# A nanobody against a rhodanese-like domain

How can a binder cover greasy side chains while satisfying the charges around them? That is the problem at this largely helical site on a rhodanese-like domain-containing protein from Vulcanisaeta, where tryptophan and leucines lie among acids and arginines.

Target: MLGTSDVEIDHVPENAVVIDLRSRSEYEAWHYPGAVNVDVDELVSTAEAMGRDKVYVLYCSRGLSSRWGALELRRLGFKAFSIDINRLRRSS

Starting nanobody: EVQLVESGGGLVQAGESLRLSCAASGSVSSFDDAGWYRQPPGKQREGVAAIFSSGDTLYAESVKGRFAISKANAKNTVYLQMNSLRPEDTAVYYCKVSIGRAIYWGQGTQVTVSS

Computed backbone of the complex, before any changes:
Amino acid sequence: MLGTSDVEIDHVPENAVVIDLRSRSEYEAWHYPGAVNVDVDELVSTAEAMGRDKVYVLYCSRGLSSRWGALELRRLGFKAFSIDINRLRRSS
Amino acid sequence: EVQLVESGGGLVQAGESLRLSCAASGSVSSFDDAGWYRQPPGKQREGVAAIFSSGDTLYAESVKGRFAISKANAKNTVYLQMNSLRPEDTAVYYCKVSIGRAIYWGQGTQVTVSS
């Protein structure tokens, strides 16, 4: 199972685009390797520029921004998931 | 053009309640999703609660059981009932509304919870 709902995922799939929705300072202190720092205002435009052939995995500090963002992306035709940042810190 | 009218903020004591509202007006169809982010002092904006056109809701873990989001579709209005407020709920609360590809943000409403 991918978690308690199908938007939540417990690991980063191969070749996923990982998006960090946190502040720039939090991103610079630590981020999942290869993650792109994107403000919530720019999430949709960023995904449009990168394409619908990607799988997007979003994370934030507390989980709601990334779940909401993933559902917004899904509504617009993107493949998107949310992951708990604590799973990323333990595995990286 | 869509206009958001936010109301309901203020200064309250810990344990008290407030109700935020956010009304979308202008030439607007029903929203696809709506809700609130908040920005505590010195921190980034964080998601608080969201409601979707389906009626499904999301809540931050820190507010579950205390906050309730609801909507009045006939008024294009979303409400956030905030009960059992704590000092850590102090923030500027921003309404966010999505209609298709368009995303609209309110100007923000200060909520201050004193101990």
């Amino acid at each position: 199972m991918l978690g308690t709902s199908d938007v939540e995922i417990d690991h980063v799939p191969e070749n996923a685009v990982v998006i960090d929705l946190r502040s720039r300072s939090e991103y610079e202190a630590w981020h999942y390797p290869g993650a792109v720092n994107v403000d919530v205002d720019e999430l949709v435009s960023t995904a449009e520029a990168m394409g619908r052939d990607k799988v997007y995995v979003l994370y934030c500090s507390r989980g709601l921004s990334s779940r909401w963002g993933a559902l917004e992306l899904r509504r617009l035709g993107f493949k998107a998931f949310s992951i708990d940042i604590n799973r990323l810190r333990r595995s990286s | 053009e869509v206009q958001l009218v936010e109301s309901g903020g203020g200064l309250v004591q810990a344990g008290e309640s407030l109700r935020l509202s956010c009304a979308a007006s202008g030439s607007v169809s029903s929203f696809d999703d709506a809700g609130w982010y908040r920005q505590p002092p010195g921190k980034q904006r964080e998601g608080v609660a969201a409601i979707f056109s389906s009626g499904d809701t999301l809540y931050a873990e820190s507010v579950k059981g205390r906050f309730a989001i609801s909507k009045a579709n006939a008024k294009n209005t979303v409400y956030l009932q905030m009960n059992s407020l704590r000092p850590e709920d102090t923030a500027v609360y921003y309404c966010k509304v999505s209609i298709g590809r368009a995303i609209y943000w309110g100007q923000g409403t200060q909520v201050t919870v004193s101990s």

Numbering is sequential along each chain, without an antibody scheme. All structures and changes in binding here are computed, not measured. Substitutions are always in the binder, and the parent is the best design so far.

## The binding loops and the target's helices

Is the L58S, Y59N, S98E design a weaker or stronger partner for the target? In CDR2, Leu58 rests on target Leu64, Arg67 and Trp68, while Tyr59 grazes the first two. CDR3's Ser98 hydrogen-bonds to target Glu72.

Prediction: Much weaker, it appears. No reliable pose emerges. Serine may leave the nonpolar patch uncovered, and Glu98 may repel target Glu72.

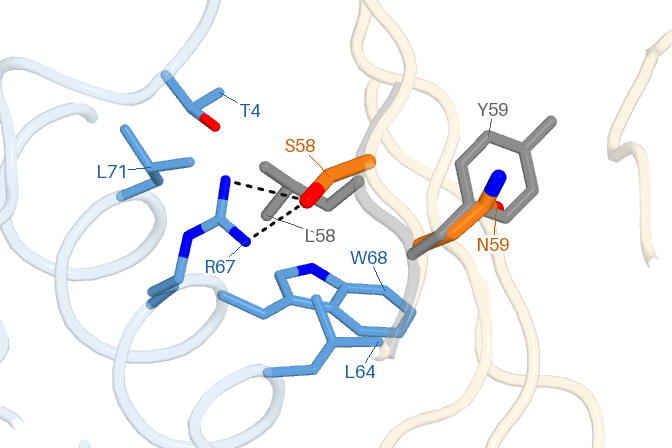
L58S and Y59N near target Leu64, Arg67 and Trp68, with old side chains gray, new ones orange and target residues blue. Throughout, dashed lines are the polar contacts of just the one model drawn; the description keeps to bonds found in a majority of the models.

Will D33M and K96F let the binder engage the target more strongly? CDR1's Asp33 hydrogen-bonds to target Trp68 and pairs with Arg75, but sits near acidic Glu72. CDR3's Lys96 lies against Trp68 and pairs with Glu72.

Prediction: No, far less strongly. The binding arrangement becomes uncertain, perhaps because nonpolar side chains cannot replace those polar bonds.

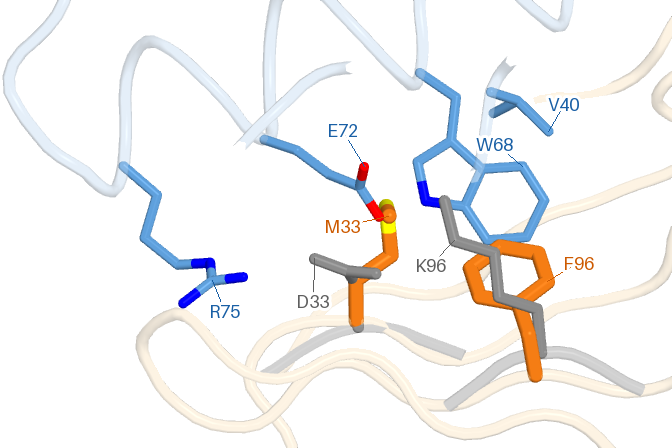
D33M and K96F, overlaid on the parent's pose, near target Trp68, Glu72 and Arg75.

What do S53D, S98R and I103N mean for target engagement? CDR2's Ser53 has no steady partner, Ser98 bonds to target Glu72, and CDR3's Ile103 brushes Val44 and Glu72.

Prediction: Probably stronger engagement, making this the parent. Asp53 forms a salt bridge with target Arg75, which binder Asp32 and Asp33 release. Arg98 pairs with target Glu72, and Asn103 hydrogen-bonds to Asp41. Matching charges and polar groups plausibly helps, though no substitution can be credited alone.

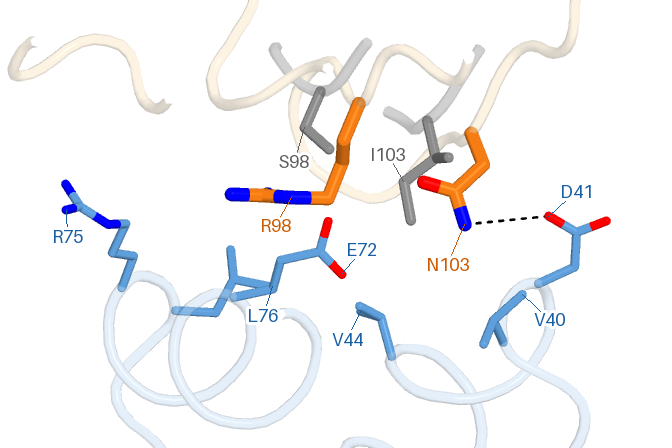
S98R and I103N near target Asp41, Val44 and Glu72.

Does a design with D53L, D56E and N103I make a weaker or stronger partner? CDR2's Asp53 and Asp56 both pair with target Arg75, and Asn103 bonds to Asp41.

Prediction: Far weaker, it appears. Leu53 finds no lasting contact, Glu56 turns to target Thr4, and Ile103 lies against Glu72. The new contacts probably cannot repay the lost salt bridges and hydrogen bond.

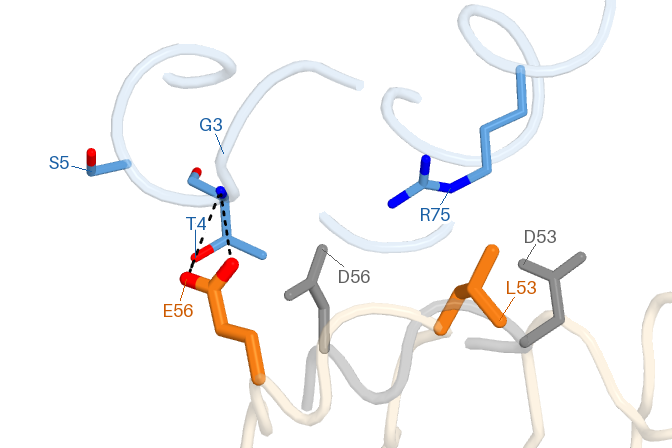
D56E and D53L near target Thr4 and Arg75.

## Around target Trp68 and Glu48

Will D33N and Y59L strengthen the binder's hold? Asp33 bonds to target Trp68 while pressing against like-charged Glu72. Tyr59's backbone bonds to target Arg67.

Prediction: Yes, a stronger hold is expected, and both substitutions carry forward. Asn33 hydrogen-bonds to both Trp68 and Glu72, and Leu59 keeps the backbone bond. Binder Tyr37 gains a bond to target Ser65, although binder Lys96 loses its salt bridge. The neutral amide probably relieves repulsion, but Leu59 may contribute too.

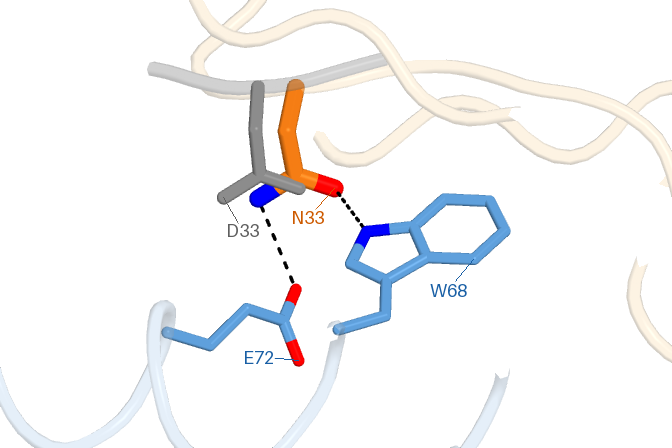
D33N beside target Trp68 and Glu72.

What follows for engagement from T57N and A102R? CDR2's Thr57 only skims target Thr4, and CDR3's Ala102 has no consistent contact.

Prediction: Probably stronger engagement, so this becomes the parent. Asn57 still skims Thr4 and Arg102 finds no steady partner. Binder Ala60 settles against target Leu64, but the contacts do not really explain the gain.

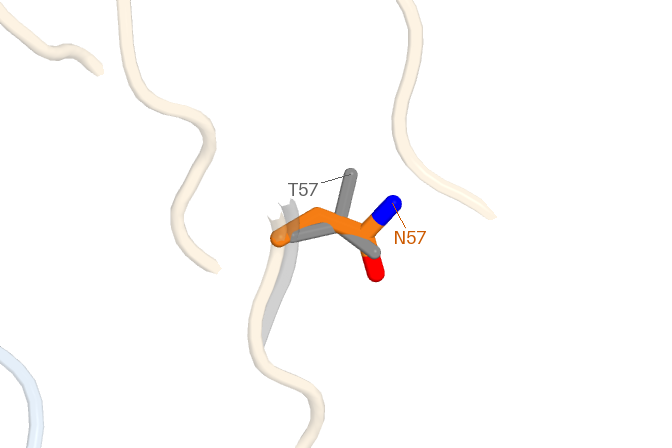
T57N, with no target residue close enough to be drawn.

Is the F52H, R101F design a weaker or stronger partner? CDR2's Phe52 lies across target Trp68, Leu71 and Arg75. CDR3's Arg101 forms a salt bridge with target Glu48.

Prediction: Much weaker, it appears, with no dependable placement. Histidine's smaller, more polar ring may suit the patch poorly, and phenylalanine cannot pair with an acid.

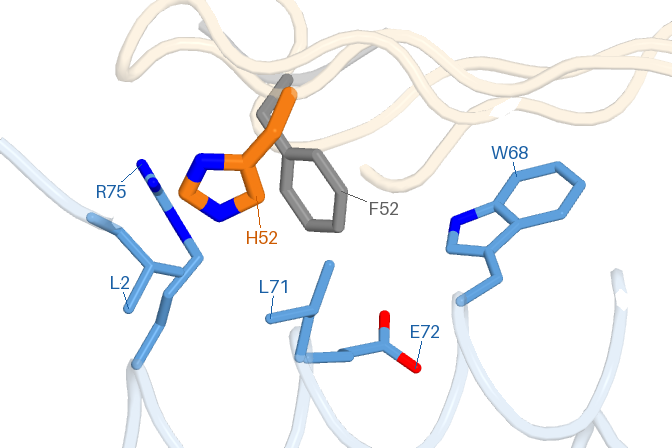
F52H, overlaid on the parent's pose, near target Trp68, Leu71 and Arg75.

Will L58M and R101L let the binder engage more strongly? Leu58 now reaches target Thr4, Leu64, Arg67, Trp68 and Leu71, and Arg101 pairs with Glu48.

Prediction: No, far less strongly. The complex cannot be modelled with confidence. Methionine stays nonpolar, so suspicion falls on the missing charge at 101, though leucine's branched shape could also matter at 58.

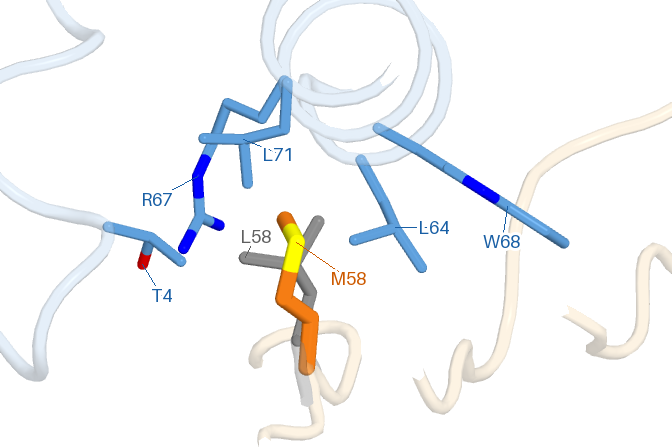
L58M among target Thr4, Leu64, Arg67, Trp68 and Leu71.

## CDR1 and CDR2

How do N33M and A34M affect target engagement? In CDR1, Asn33 bonds to target Trp68 and Glu72, and Ala34 grazes Trp68.

Prediction: Probably much weaker engagement. Met33 lies against both residues without hydrogen bonds, and Met34 makes no steady contact. Binder Lys96 regains its salt bridge, but Phe52 loses contact with target Trp68. Bulk seems a poor replacement for the amide's bonds.

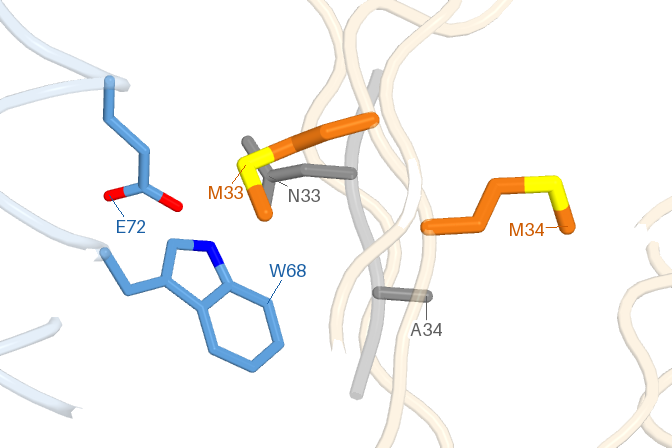
N33M and A34M near target Trp68 and Glu72.

Do G35S and D53H make a weaker or stronger partner? CDR1's Gly35 lightly meets target Trp68, and Asp53 pairs with Arg75.

Prediction: Far weaker, it appears, and the pose is unresolved. Histidine lacks the negative charge that suits Arg75, and serine might crowd Trp68.

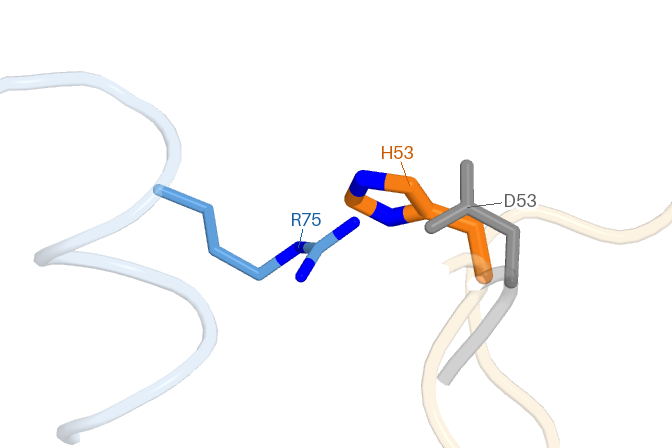
D53H, overlaid on the parent's pose, beside target Arg75.

Will D53P and L59A tighten engagement? Asp53 holds target Arg75, while Leu59's backbone bonds to Arg67.

Prediction: No, engagement is expected to loosen greatly. Pro53 merely rests on Arg75, which binder Asp32 now pairs with. Ala59 loses the backbone bond, and binder Ala60 leaves target Leu64. Both ends of this CDR2 stretch may be less well anchored.

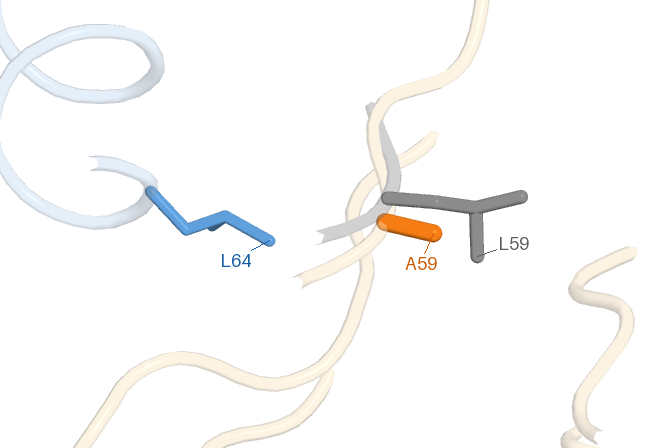
L59A near target Leu64.

What is the consequence of A50L and L59F? CDR2's Ala50 sits against target Trp68, and Leu59 makes its backbone bond to Arg67.

Prediction: Probably much weaker engagement, without a credible pose. Leucine may be too large beside Trp68. Position 59 accommodates tyrosine in earlier parents, so its ring is the less likely cause.

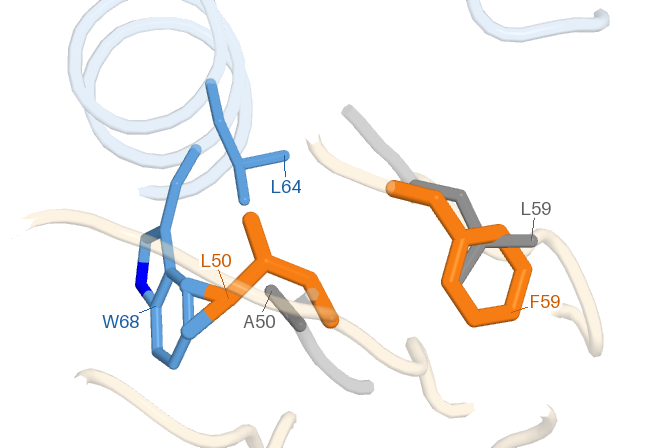
A50L and L59F near target Leu64 and Trp68.

## CDR2 and its neighboring loops

Is the D53R, L58E, R101Y design a weaker or stronger partner? Asp53 pairs with target Arg75, Leu58 covers the patch around Trp68, and Arg101 pairs with Glu48.

Prediction: Much weaker, it appears. No trustworthy arrangement is found. Possible causes include repulsion from target Arg75, a charge on the nonpolar patch, and an unpartnered Glu48.

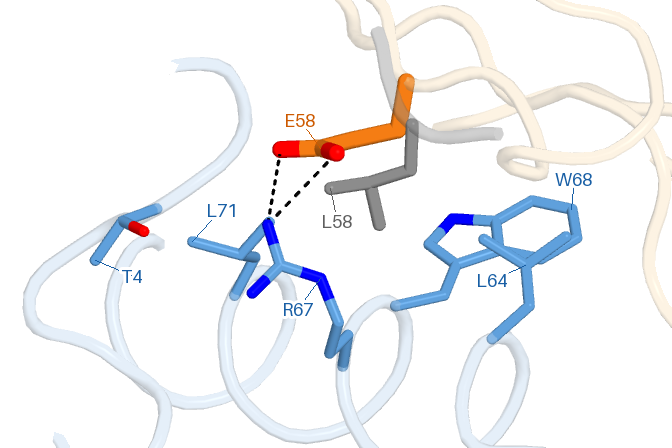
L58E among target Leu64, Arg67, Trp68 and Leu71.

Will N33S, R98G and N103I let the binder engage more strongly? Asn33 bonds to target Trp68 and Glu72, Arg98 touches Val44 and pairs with Glu72, and Asn103 bonds to Asp41.

Prediction: No, far less strongly. Ser33 and Gly98 hardly reach the target, and Ile103 lies against Glu72. Stripping polar partners from both target acids probably accounts for the loss.

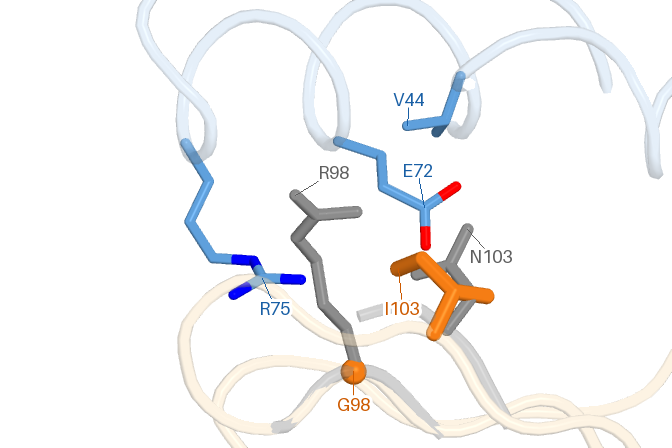
N103I and R98G near target Val44, Glu72 and Arg75, with the parent overlaid on the new pose.

How does engagement respond to N33H, A50G and L58R? Asn33, Ala50 and Leu58 all contact target Trp68, and Asn33 also bonds to Glu72.

Prediction: Probably much weaker engagement, with the binder's position left uncertain. Histidine may not reproduce the amide's bonds, glycine removes packing, and arginine brings like charge toward target Arg67.

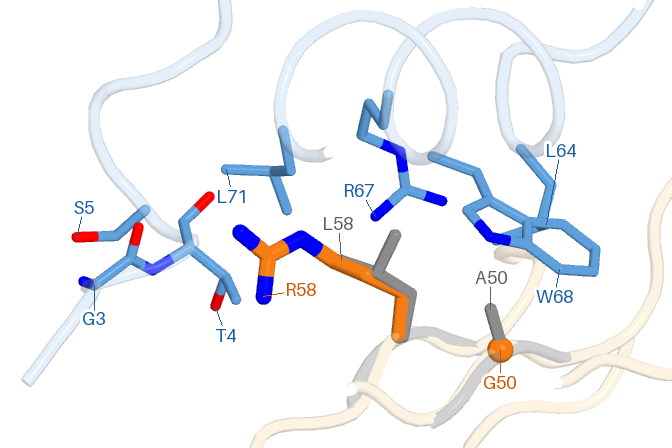
L58R and A50G, overlaid on the parent's pose, near target Leu64, Arg67 and Trp68.

Do D53P and S54P make a weaker or stronger partner? Asp53 pairs with target Arg75, which neighboring Ser54 just brushes.

Prediction: Weaker, it appears. Pro53's backbone hydrogen-bonds to Arg75, and Pro54 has no stable contact. That bond probably falls short of the salt bridge it replaces.

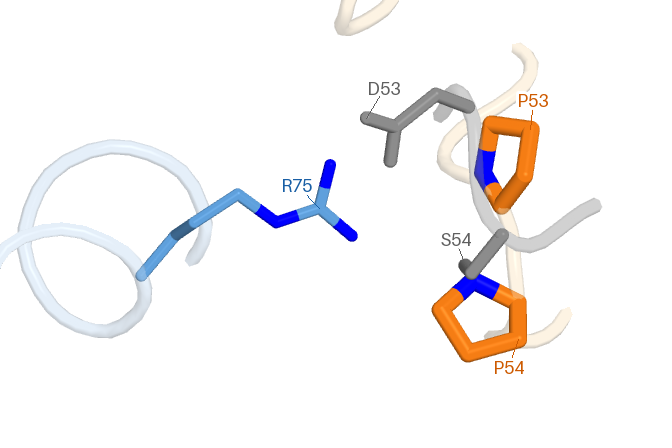
D53P and S54P beside target Arg75.

## The whole interface

The best design carries D33N, S53D, T57N, Y59L, S98R, A102R and I103N. It has a confidently modelled interface and is predicted to bind far more strongly than the starting nanobody.

Final nanobody: EVQLVESGGGLVQAGESLRLSCAASGSVSSFDNAGWYRQPPGKQREGVAAIFDSGDNLLAESVKGRFAISKANAKNTVYLQMNSLRPEDTAVYYCKVRIGRRNYWGQGTQVTVSS

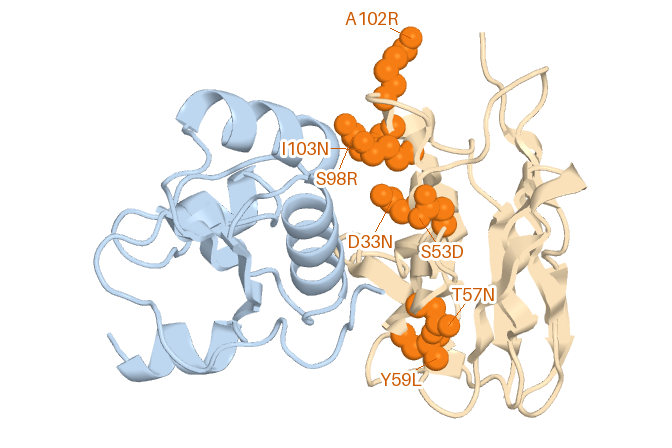
The final complex, with the target pale blue, the binder pale orange and side chains that differ from the start as orange spheres.

What does this target want? The predictions favor nonpolar cover over target Leu64, Trp68 and Leu71, supplied by the binder's small Ala50, aromatic Phe52 and branched Leu58. Framework Tyr37 adds packing on target Trp68, and Trp105 on Val40.

Around that core, they favor matched polar partners: an acid at binder position 53 for target Arg75, arginines at 98 and 101 for Glu72 and Glu48, and neutral amides at 33 for Trp68 and Glu72 and at 103 for Asp41.

They disfavor acids facing target Glu72, charge at binder position 58, added bulk at 50, and trading salt bridges or hydrogen bonds for nonpolar contact. Because every design combines substitutions, each preference remains an inference.